# Mutating a minibinder against 5-formyltetrahydrofolate cyclo-ligase

The target is 5-formyltetrahydrofolate cyclo-ligase from Gammaproteobacteria.

Target sequence: MSSSDSSTSPDTSLSPTTASRQQIRQAVRQHRRLLTPEQQALFAQQACERVMAHPKIIRAESVAVFLSFDGELDTSPLIQQLWQQGKRVYLPVLHPFRAGHLLFLRYAPDTELVRNRLKIMEPRLDVRQVLPLPQLDILLTPLVAFDHQGQRLGMGGGFYDRTLQYRNQMSRGPYPIGLAHDCQQVDALPVESWDIPLPEIITPSRHWQWSTR

Starting binder sequence: MDLRKVKRELLRMILALQIQLLKFHRELKKSGKIDDEIRKILEEIFDKLLDIRYEILTKKLNEEQIEKYRKKIEEFEKIFEELKEKYRRRKEEQ

Predicted structure:
């Protein structure tokens, strides 16, 4: 443990908690990069099977997913299965005006993908394809790291934390399920006030559940 | 009144306005003139139009409700025109 959870000072480059979180991100990303293409393919299929068997996924009509970036779990098999089961699939798009926020756009086989300012692929913004957040049934949530208590560490931009905070404030919105590799589990995560823990996380080998969420 | 025809008209108005908001935002970024006041107005109009569009597509709306949405869209158009004029004046003062 490298830091306390004391309050931050304005305009400092990094607090002890922020530095610890960045170090964890780096370590997990390095470990994840050691996965071979064969392991990635196997783990993608295993996670897909677990997701598709989930009762909430079976009942869902609208599911938000993410496209794999930088060694993340490959979601391509899952997206294909969701389409085959008649589900409407959505991908995150950076909000054009509200920094740090996401829109969710319909993703179909003919959807044009473009690279956003974060160098992540997203659907070309077509306002006709946006689904309001309260209308999403499921949000498959990316993460860099998670712990035994369901704490989640994201990329550092707070995009999904803001999405989940909206759900909590409005008592409406998608049910979140984390989706990650097994190697992204850590012993304990330092917590920030804006972190939203997840009720469930699916990895290739395990379905993690926290009954009170 | 043909409510389907009116709904299609409102959807065209919404789309046209949102396209104009995005175009204006790109122009401001290119010129380096974007500020927080302008951004907040654009984002509020854009987001409210997304909600109105969804309601028009998914809800059974009567004539009074449709007219309420028309007036709201027209109000957003007026606000946007005023915003564009404010930007033109500020640009000329430089």
């Amino acid at each position: 443990m490298s830091s306390s959870d004391s309050s931050t000072s304005p305009d400092t480059s990094l607090s002890p908690t922020t530095a610890s979180r960045q170090q964890i991100r780096q370590a997990v990303r390095q470990h994840r990069r050691l996965l071979t293409p064969e392991q990635q393919a196997l783990f993608a299929q295993q996670a897909c099977e677990r997701v598709m068997a989930h009762p909430k996924i079976i009942r869902a009509e609208s599911v938000a997913v993410f496209l794999s970036f930088d060694g993340e779990l490959d979601t391509s098999p899952l997206i294909q299965q969701l389409w085959q089961q008649g589900k409407r699939v959505y991908l995150p798009v950076l909000h054009p005006f509200r920094a740090g926020h996401l829109l969710f756009l319909r993703y179909a086989p003919d959807t044009e993908l473009v690279r956003n300012r974060l160098k992540i692929m997203e659907p070309r913004l077509d306002v006709r394809q946006v689904l309001p957040l309260p209308q999403l049934d499921i949000l498959l949530t990316p993460l860099v790291a998670f712990d035994h208590q369901g704490q989640r560490l994201g990329m550092g931009g707070g995009f999904y934390d803001r999405t989940l905070q909206y759900r909590n404030q409005m008592s409406r919105g998608p049910y979140p399920i984390g989706l990650a590799h097994d190697c992204q589990q850590v012993d304990a995560l330092p917590v920030e006030s804006w972190d939203i823990p997840l009720p469930e996380i699916i990895t290739p080998s395990r379905h993690w559940q926290w009954s009170t969420r | 009144m043909d409510l389907r025809k009116v709904k299609r008209e409102l959807l065209r108005m919404i789309l046209a306005l949102q396209i104009q908001l995005l175009k204006f935002h790109r122009e401001l970024k290119k010129s380096g003139k974007i500020d927080d006041e302008i951004r907040k107005i654009l984002e509020e109009i854009f987001d409210k139009l997304l909600d109105i569009r969804y309601e028009i597509l998914t809800k059974k709306l009567n004539e009074e409700q449709i007219e309420k949405y028309r007036k709201k869209i027209e109000e957003f158009e007026k606000i946007f025109e005023e915003l564009k004029e404010k930007y033109r004046r500020r640009k000329e003062e430089q």

Every structure and binding outcome here is predicted by computation, and none has been measured.

## 1. Position 54

Judged against the parent, here the starting design, Y to F at position 54 confers no real change in predicted binding. On the binder's second helix, Y54 rests against target P132 and Q135 and hydrogen bonds to Q135. Phenylalanine keeps the packing but loses the bond, suggesting that the hydroxyl is dispensable. The parent stays.

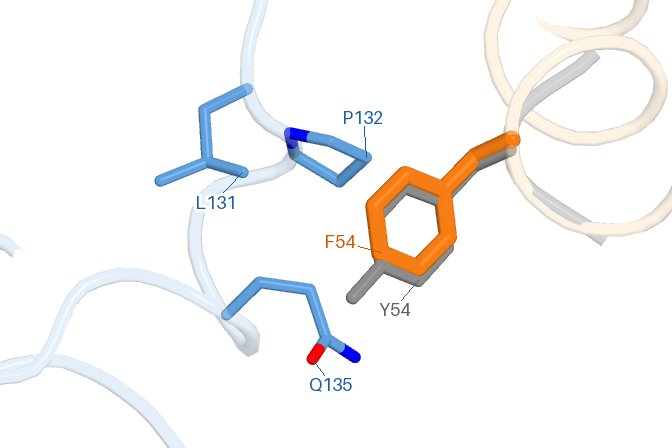
Y to F at position 54 near target L131, P132 and Q135, with the old side chain gray, the new one orange and target residues blue. The close-ups each come from a single predicted structure, whose polar contacts are dashed; the text follows the consensus of the predictions, so the two can differ.

## 2. Position 50

The L to W substitution at position 50 sharply reduces predicted affinity. Binder L50, on the second helix, lies against target V130. With tryptophan, the binder cannot be placed reliably, so there are no new contacts to interpret. The large indole may simply not fit, and leucine stays.

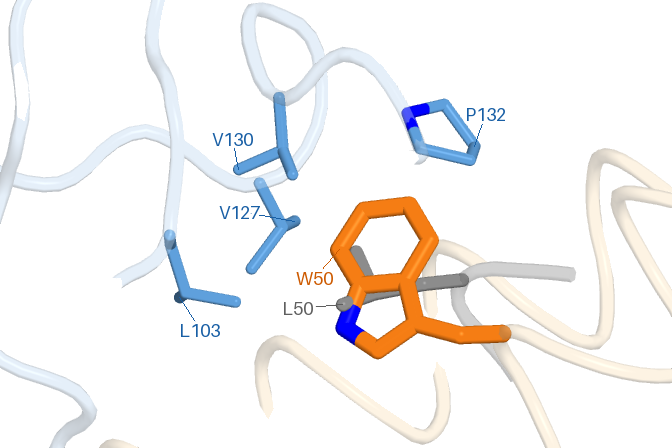
L to W at position 50, with target L103, V127, V130 and P132.

## 3. Position 47

Under D to P at position 47, expected affinity goes down steeply. Binder D47 packs against and hydrogen bonds to target H95, and forms a salt bridge with target R98. The proline candidate has no dependable bound structure and is dropped. Proline removes the carboxylate and tends to distort a helix, and either effect could be responsible.

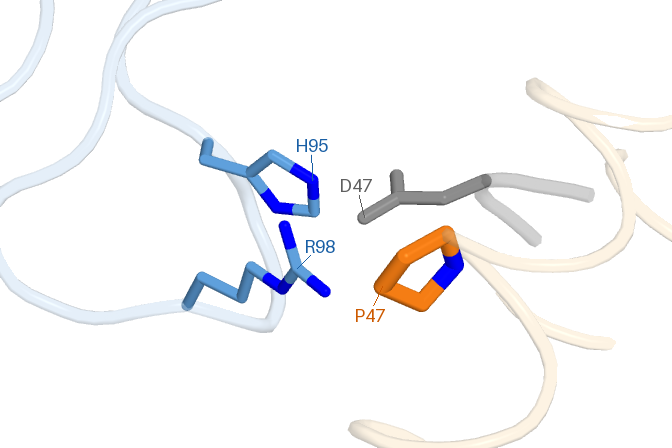
D to P at position 47, with target H95 and R98.

## 4. Position 54

Predicted binding after Y to K at position 54 is far worse than that of the parent. Lysine still touches target P132 and Q135 but makes no hydrogen bond to Q135. Phenylalanine lacks that bond too and is tolerated, so the likelier cause is trading a flat ring for a flexible, charged chain. Tyrosine stays.

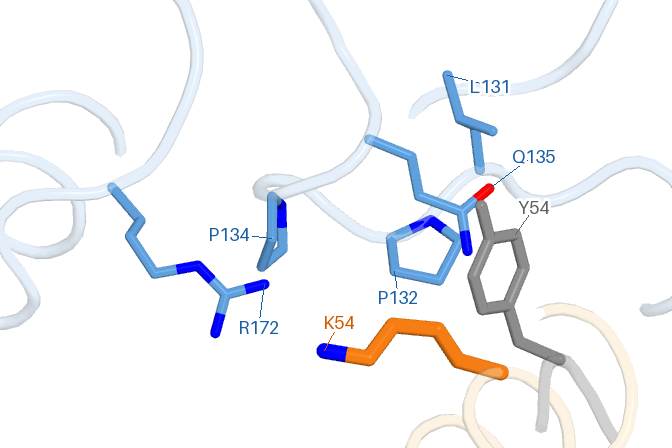
Y to K at position 54, with target P132, Q135 and R172 among the residues drawn.

## 5. Position 22

Judged against the parent, L to F at position 22 greatly diminishes modelled binding. On the binder's first helix, L22 nestles against target P96, F97 and L125. Phenylalanine keeps these neighbours and also reaches target V127, but extra contact need not mean a better fit. The rigid ring probably crowds the site, and it is not kept.

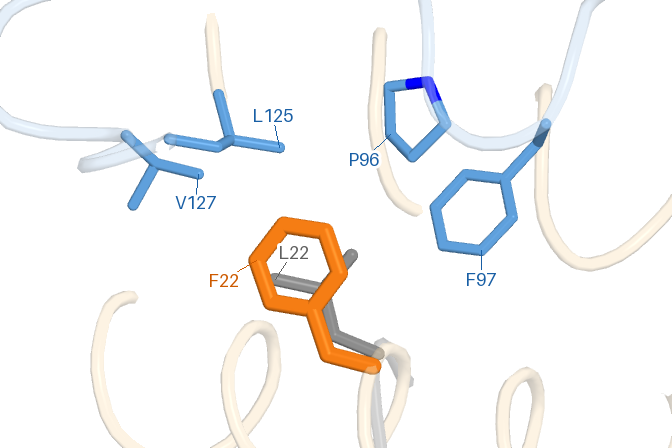
L to F at position 22, with target P96, F97, L125 and V127.

## 6. Position 21

The L to M substitution at position 21 enhances predicted affinity. Both side chains only graze target F97 from the first helix, so the contacts do not explain the gain. This candidate becomes the parent.

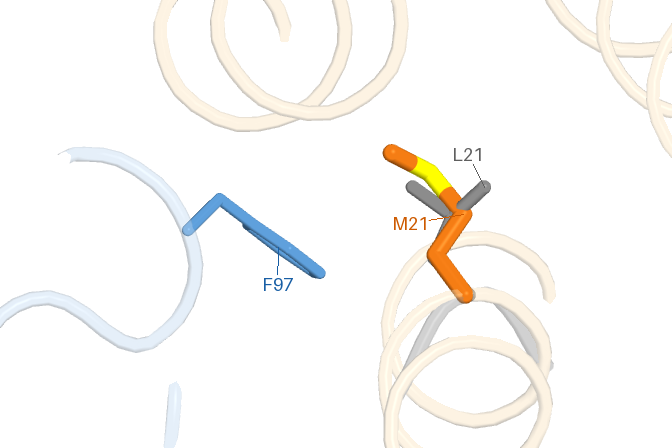
L to M at position 21, with target F97.

## 7. Position 22

Under L to T at position 22, predicted affinity falls a long way. Where leucine meets target P96, F97 and L125, the shorter, polar threonine merely brushes F97. Binder D47 also stops packing against target H95. Taken with the phenylalanine result, this suggests that the site needs filling with a nonpolar group of leucine's size and shape. L22 stays.

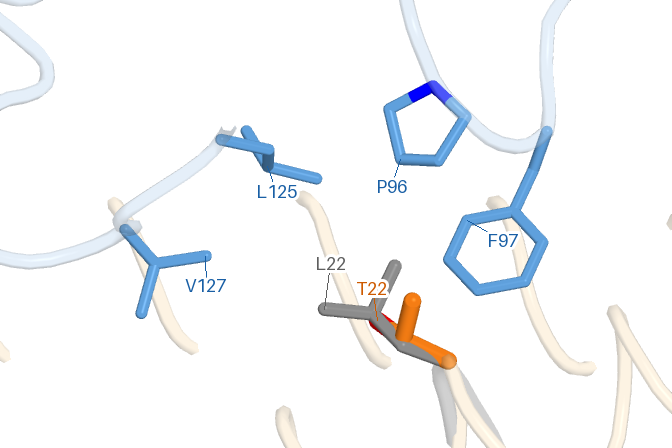
L to T at position 22, with target P96, F97, L125 and V127.

## 8. Position 39

Expected binding after R to F at position 39 is much worse than the parent's. Binder R39, on the second helix, leans on target F97, whereas phenylalanine finds no lasting contact with the target. The salt bridge from binder D47 to target R98 also disappears. A long, flexible chain may reach F97 where a stiff ring cannot. The mutation is discarded.

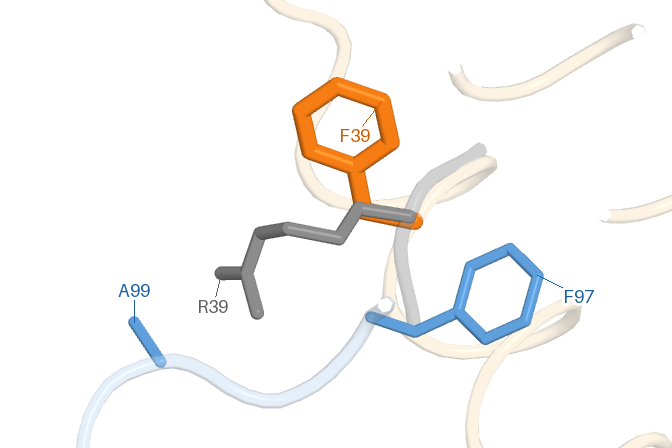
R to F at position 39, with target F97 and A99.

## 9. Position 18

Judged against the parent, Q to Y at position 18 confers diminished predicted binding. Either residue touches target V127 from the first helix. With tyrosine, binder M21 settles against target F97, but binder L15 leaves target R128 and binder D47 loses its packing with target H95. These shifts elsewhere may account for the cost. Glutamine stays.

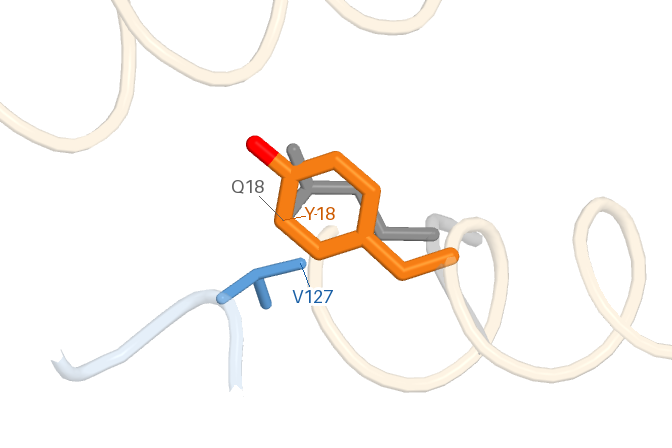
Q to Y at position 18, with target V127.

## 10. Position 42

The L to A substitution at position 42 strongly reduces modelled affinity. Both residues contact target F97 from the second helix, so the partner is unchanged. Alanine's methyl group offers much less surface, however, and probably leaves the ring poorly covered. L42 is retained.

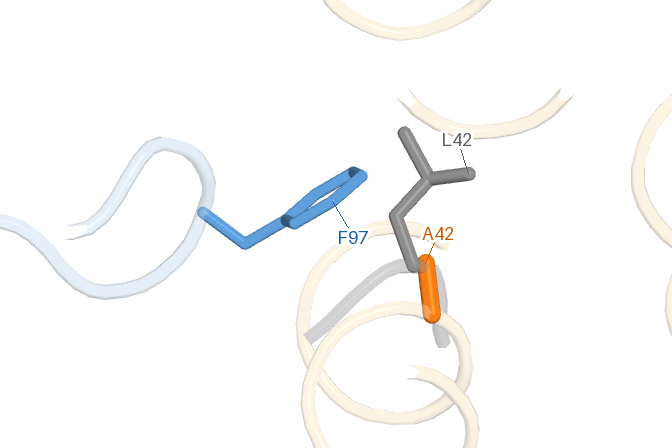
L to A at position 42, with target F97.

## 11. Position 50

Under L to Y at position 50, predicted affinity drops sharply. Tyrosine still meets target V130, but its neighbours rearrange. Binder R53 gives up its packing and backbone hydrogen bond with target R128, bonding to the backbone of V130 instead. Binder Y54 gains contact with target P134 and loses its bond to Q135. As with tryptophan, there seems to be too little room for a ring, so leucine stays.

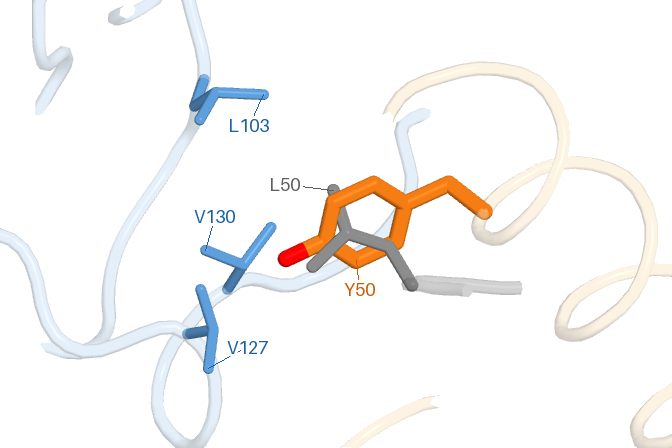
L to Y at position 50, with target L103, V127 and V130.

## 12. Position 15

Predicted binding after L to F at position 15 is on par with that of the parent. On the first helix, L15 lies against target R128, and phenylalanine keeps that contact while adding target V127. The position appears to have room for a ring without profiting from it. The parent is unchanged.

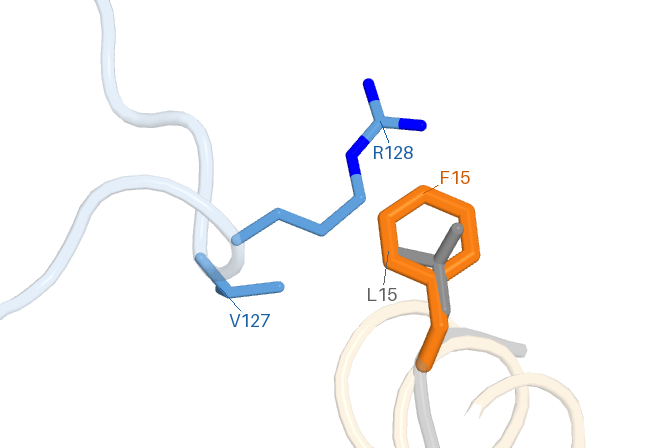
L to F at position 15, with target V127 and R128.

## 13. Position 25

Judged against the parent, H to K at position 25 diminishes expected binding. Binder H25 sits against target F97 from the first helix. Lysine keeps that contact, touches target P96 and hydrogen bonds to its backbone, while binder D47 stops packing against target H95. In this parent, the new bond apparently does not repay what is lost, and histidine stays.

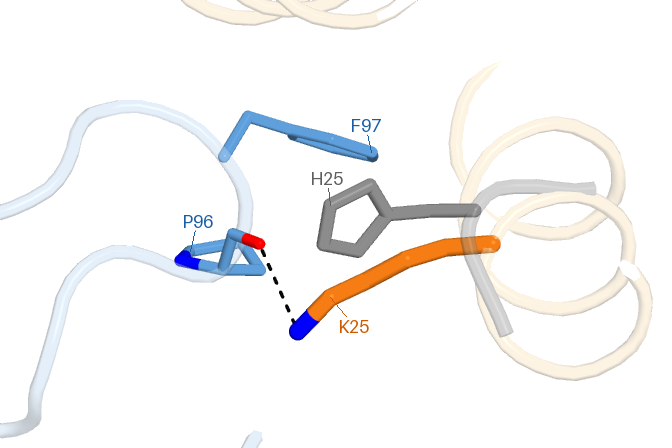
H to K at position 25, with target P96 and F97.

## 14. Positions 15, 22 and 29

Three substitutions together, L to K at position 15, L to V at position 22 and K to Y at position 29, reduce predicted affinity. Binder K15 still touches target R128 but brings like charges close. Binder V22 keeps target P96 and loses F97 and L125. Position 29 has no stable target contact before or after.

Elsewhere, binder Q18 gains packing with target L125 and a hydrogen bond to the backbone of V127, binder M21 packs against target F97, and binder D47 no longer packs against target H95. Repulsion and an underfilled site are both plausible causes, but this candidate cannot separate them. None of the mutations is kept.

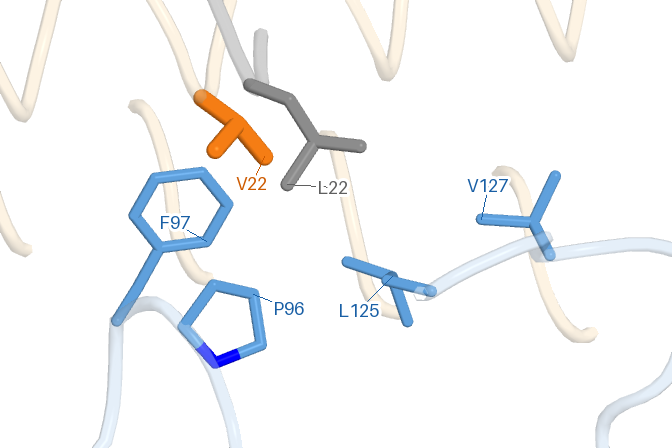
L to V at position 22, with target P96, F97, L125 and V127.

## 15. Position 50

Under L to M at position 50, modelled affinity goes down markedly. Methionine keeps target V130 and extends to target L103, while binder D47 loses its packing with target H95. Like tryptophan and tyrosine, methionine reaches farther than leucine, which suggests that this site has little depth to spare. It is not carried forward.

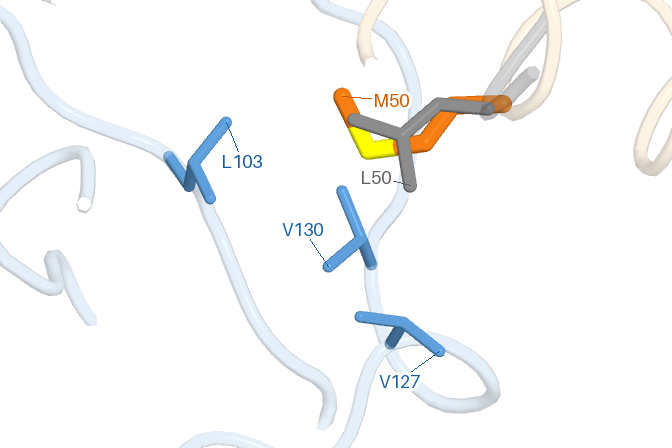
L to M at position 50, with target L103, V127 and V130.

## 16. Position 43

Predicted binding after E to A at position 43 is better than that of the parent. On the second helix, E43 packs against target F97 and R98 and forms a salt bridge with R98. Alanine keeps the packing without the bridge, and binder F46 loses contact with target H95.

Lost contacts do not explain a gain. Possibly the bridge is redundant, since binder D47 also pairs with R98, and a small, helix-favoring residue sits more comfortably beside F97. This candidate becomes the parent, carrying M21 and A43.

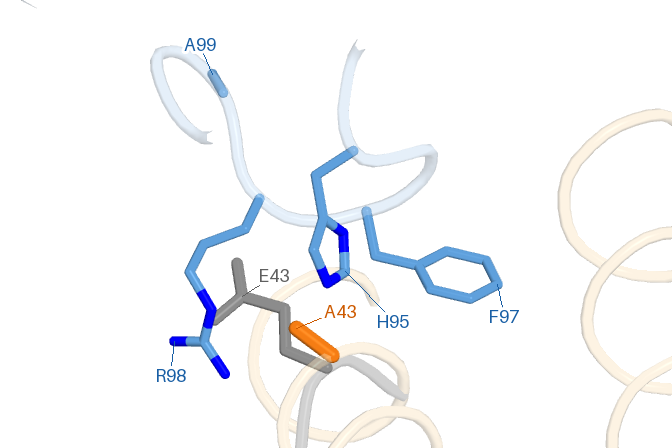
E to A at position 43, with target H95, F97, R98 and A99.

## 17. Position 18

Judged against the parent, Q to F at position 18 leaves predicted binding about the same. Phenylalanine touches target V127 as glutamine does, and binder F46 regains target H95. A ring is therefore tolerated here. Tyrosine's earlier cost might reflect its hydroxyl, although it was tried in a different parent. Glutamine stays.

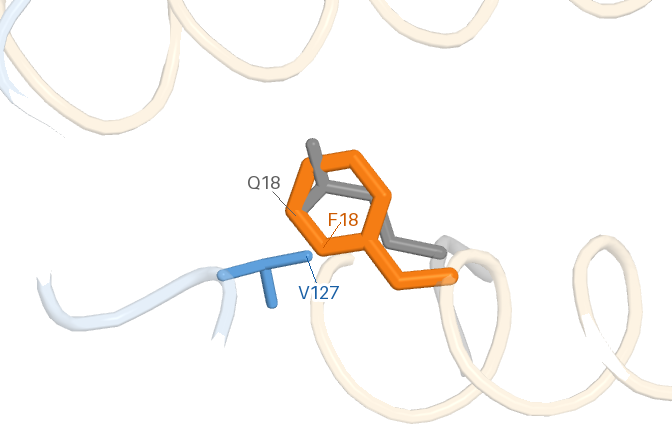
Q to F at position 18, with target V127.

## 18. Positions 25, 39 and 50

Together, H to K at position 25, R to M at position 39 and L to V at position 50 enhance predicted affinity. Binder K25 keeps target F97 and hydrogen bonds to the backbone of P96. Binder M39 preserves arginine's contact with F97 using a flexible, uncharged chain. Binder V50 touches target P132 as well as V130, while binder F46 loses target P96.

A compact valine is consistent with the apparent lack of room at position 50, but no single mutation can take the credit. K25 alone lowers predicted binding in an earlier parent, so it may depend on its new neighbours or be a cost that they outweigh. All three are kept.

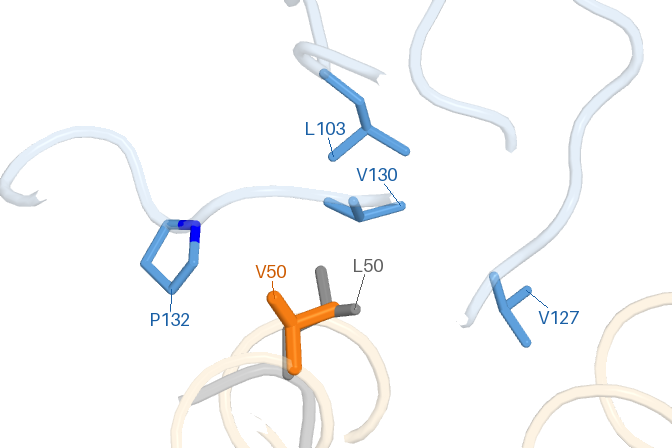
L to V at position 50, with target L103, V127, V130 and P132.

## The final design

Candidate 18 is the best design overall. It differs from the start by M21, K25, M39, A43 and V50, has a confidently modelled interface and is predicted to bind far better.

Final binder sequence: MDLRKVKRELLRMILALQIQMLKFKRELKKSGKIDDEIMKILAEIFDKLVDIRYEILTKKLNEEQIEKYRKKIEEFEKIFEELKEKYRRRKEEQ

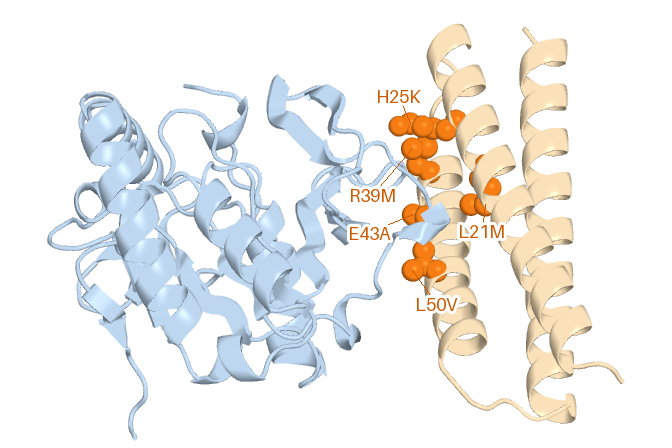
The final complex, with the target pale blue, the binder pale orange and the side chains that differ from the start as orange spheres.

## What this target wants from a binder

The predictions favor close, largely nonpolar packing around the target loop residue F97, which binder positions 21, 22, 25, 39, 42, 43 and 46 surround. Leucine is preferred at 22 and 42, methionine at 21 and alanine at 43. Position 39 appears to suit a long, flexible chain, while K25 is supported only in combination. Binder F46 bridges target F97, L103 and V127, though its importance is untested.

Near target V130 and P132, the predictions favor a compact, branched residue at binder position 50, either leucine or, alongside K25 and M39, valine. Position 54 needs an aromatic ring, with or without a hydroxyl. Binder D47 anchors the polar contacts to target H95 and R98, although only proline has been tried in its place. Positions 15 and 18 accept phenylalanine with no predicted gain.

The predictions disfavor long or bulky residues at 50, either enlarging or shrinking L22, alanine at 42, proline at 47, phenylalanine at 39, tyrosine at 18 and lysine at 54. Positive charge beside target R128 is also suspect. Throughout, a side chain's fit seems to matter more than the extra contacts it makes.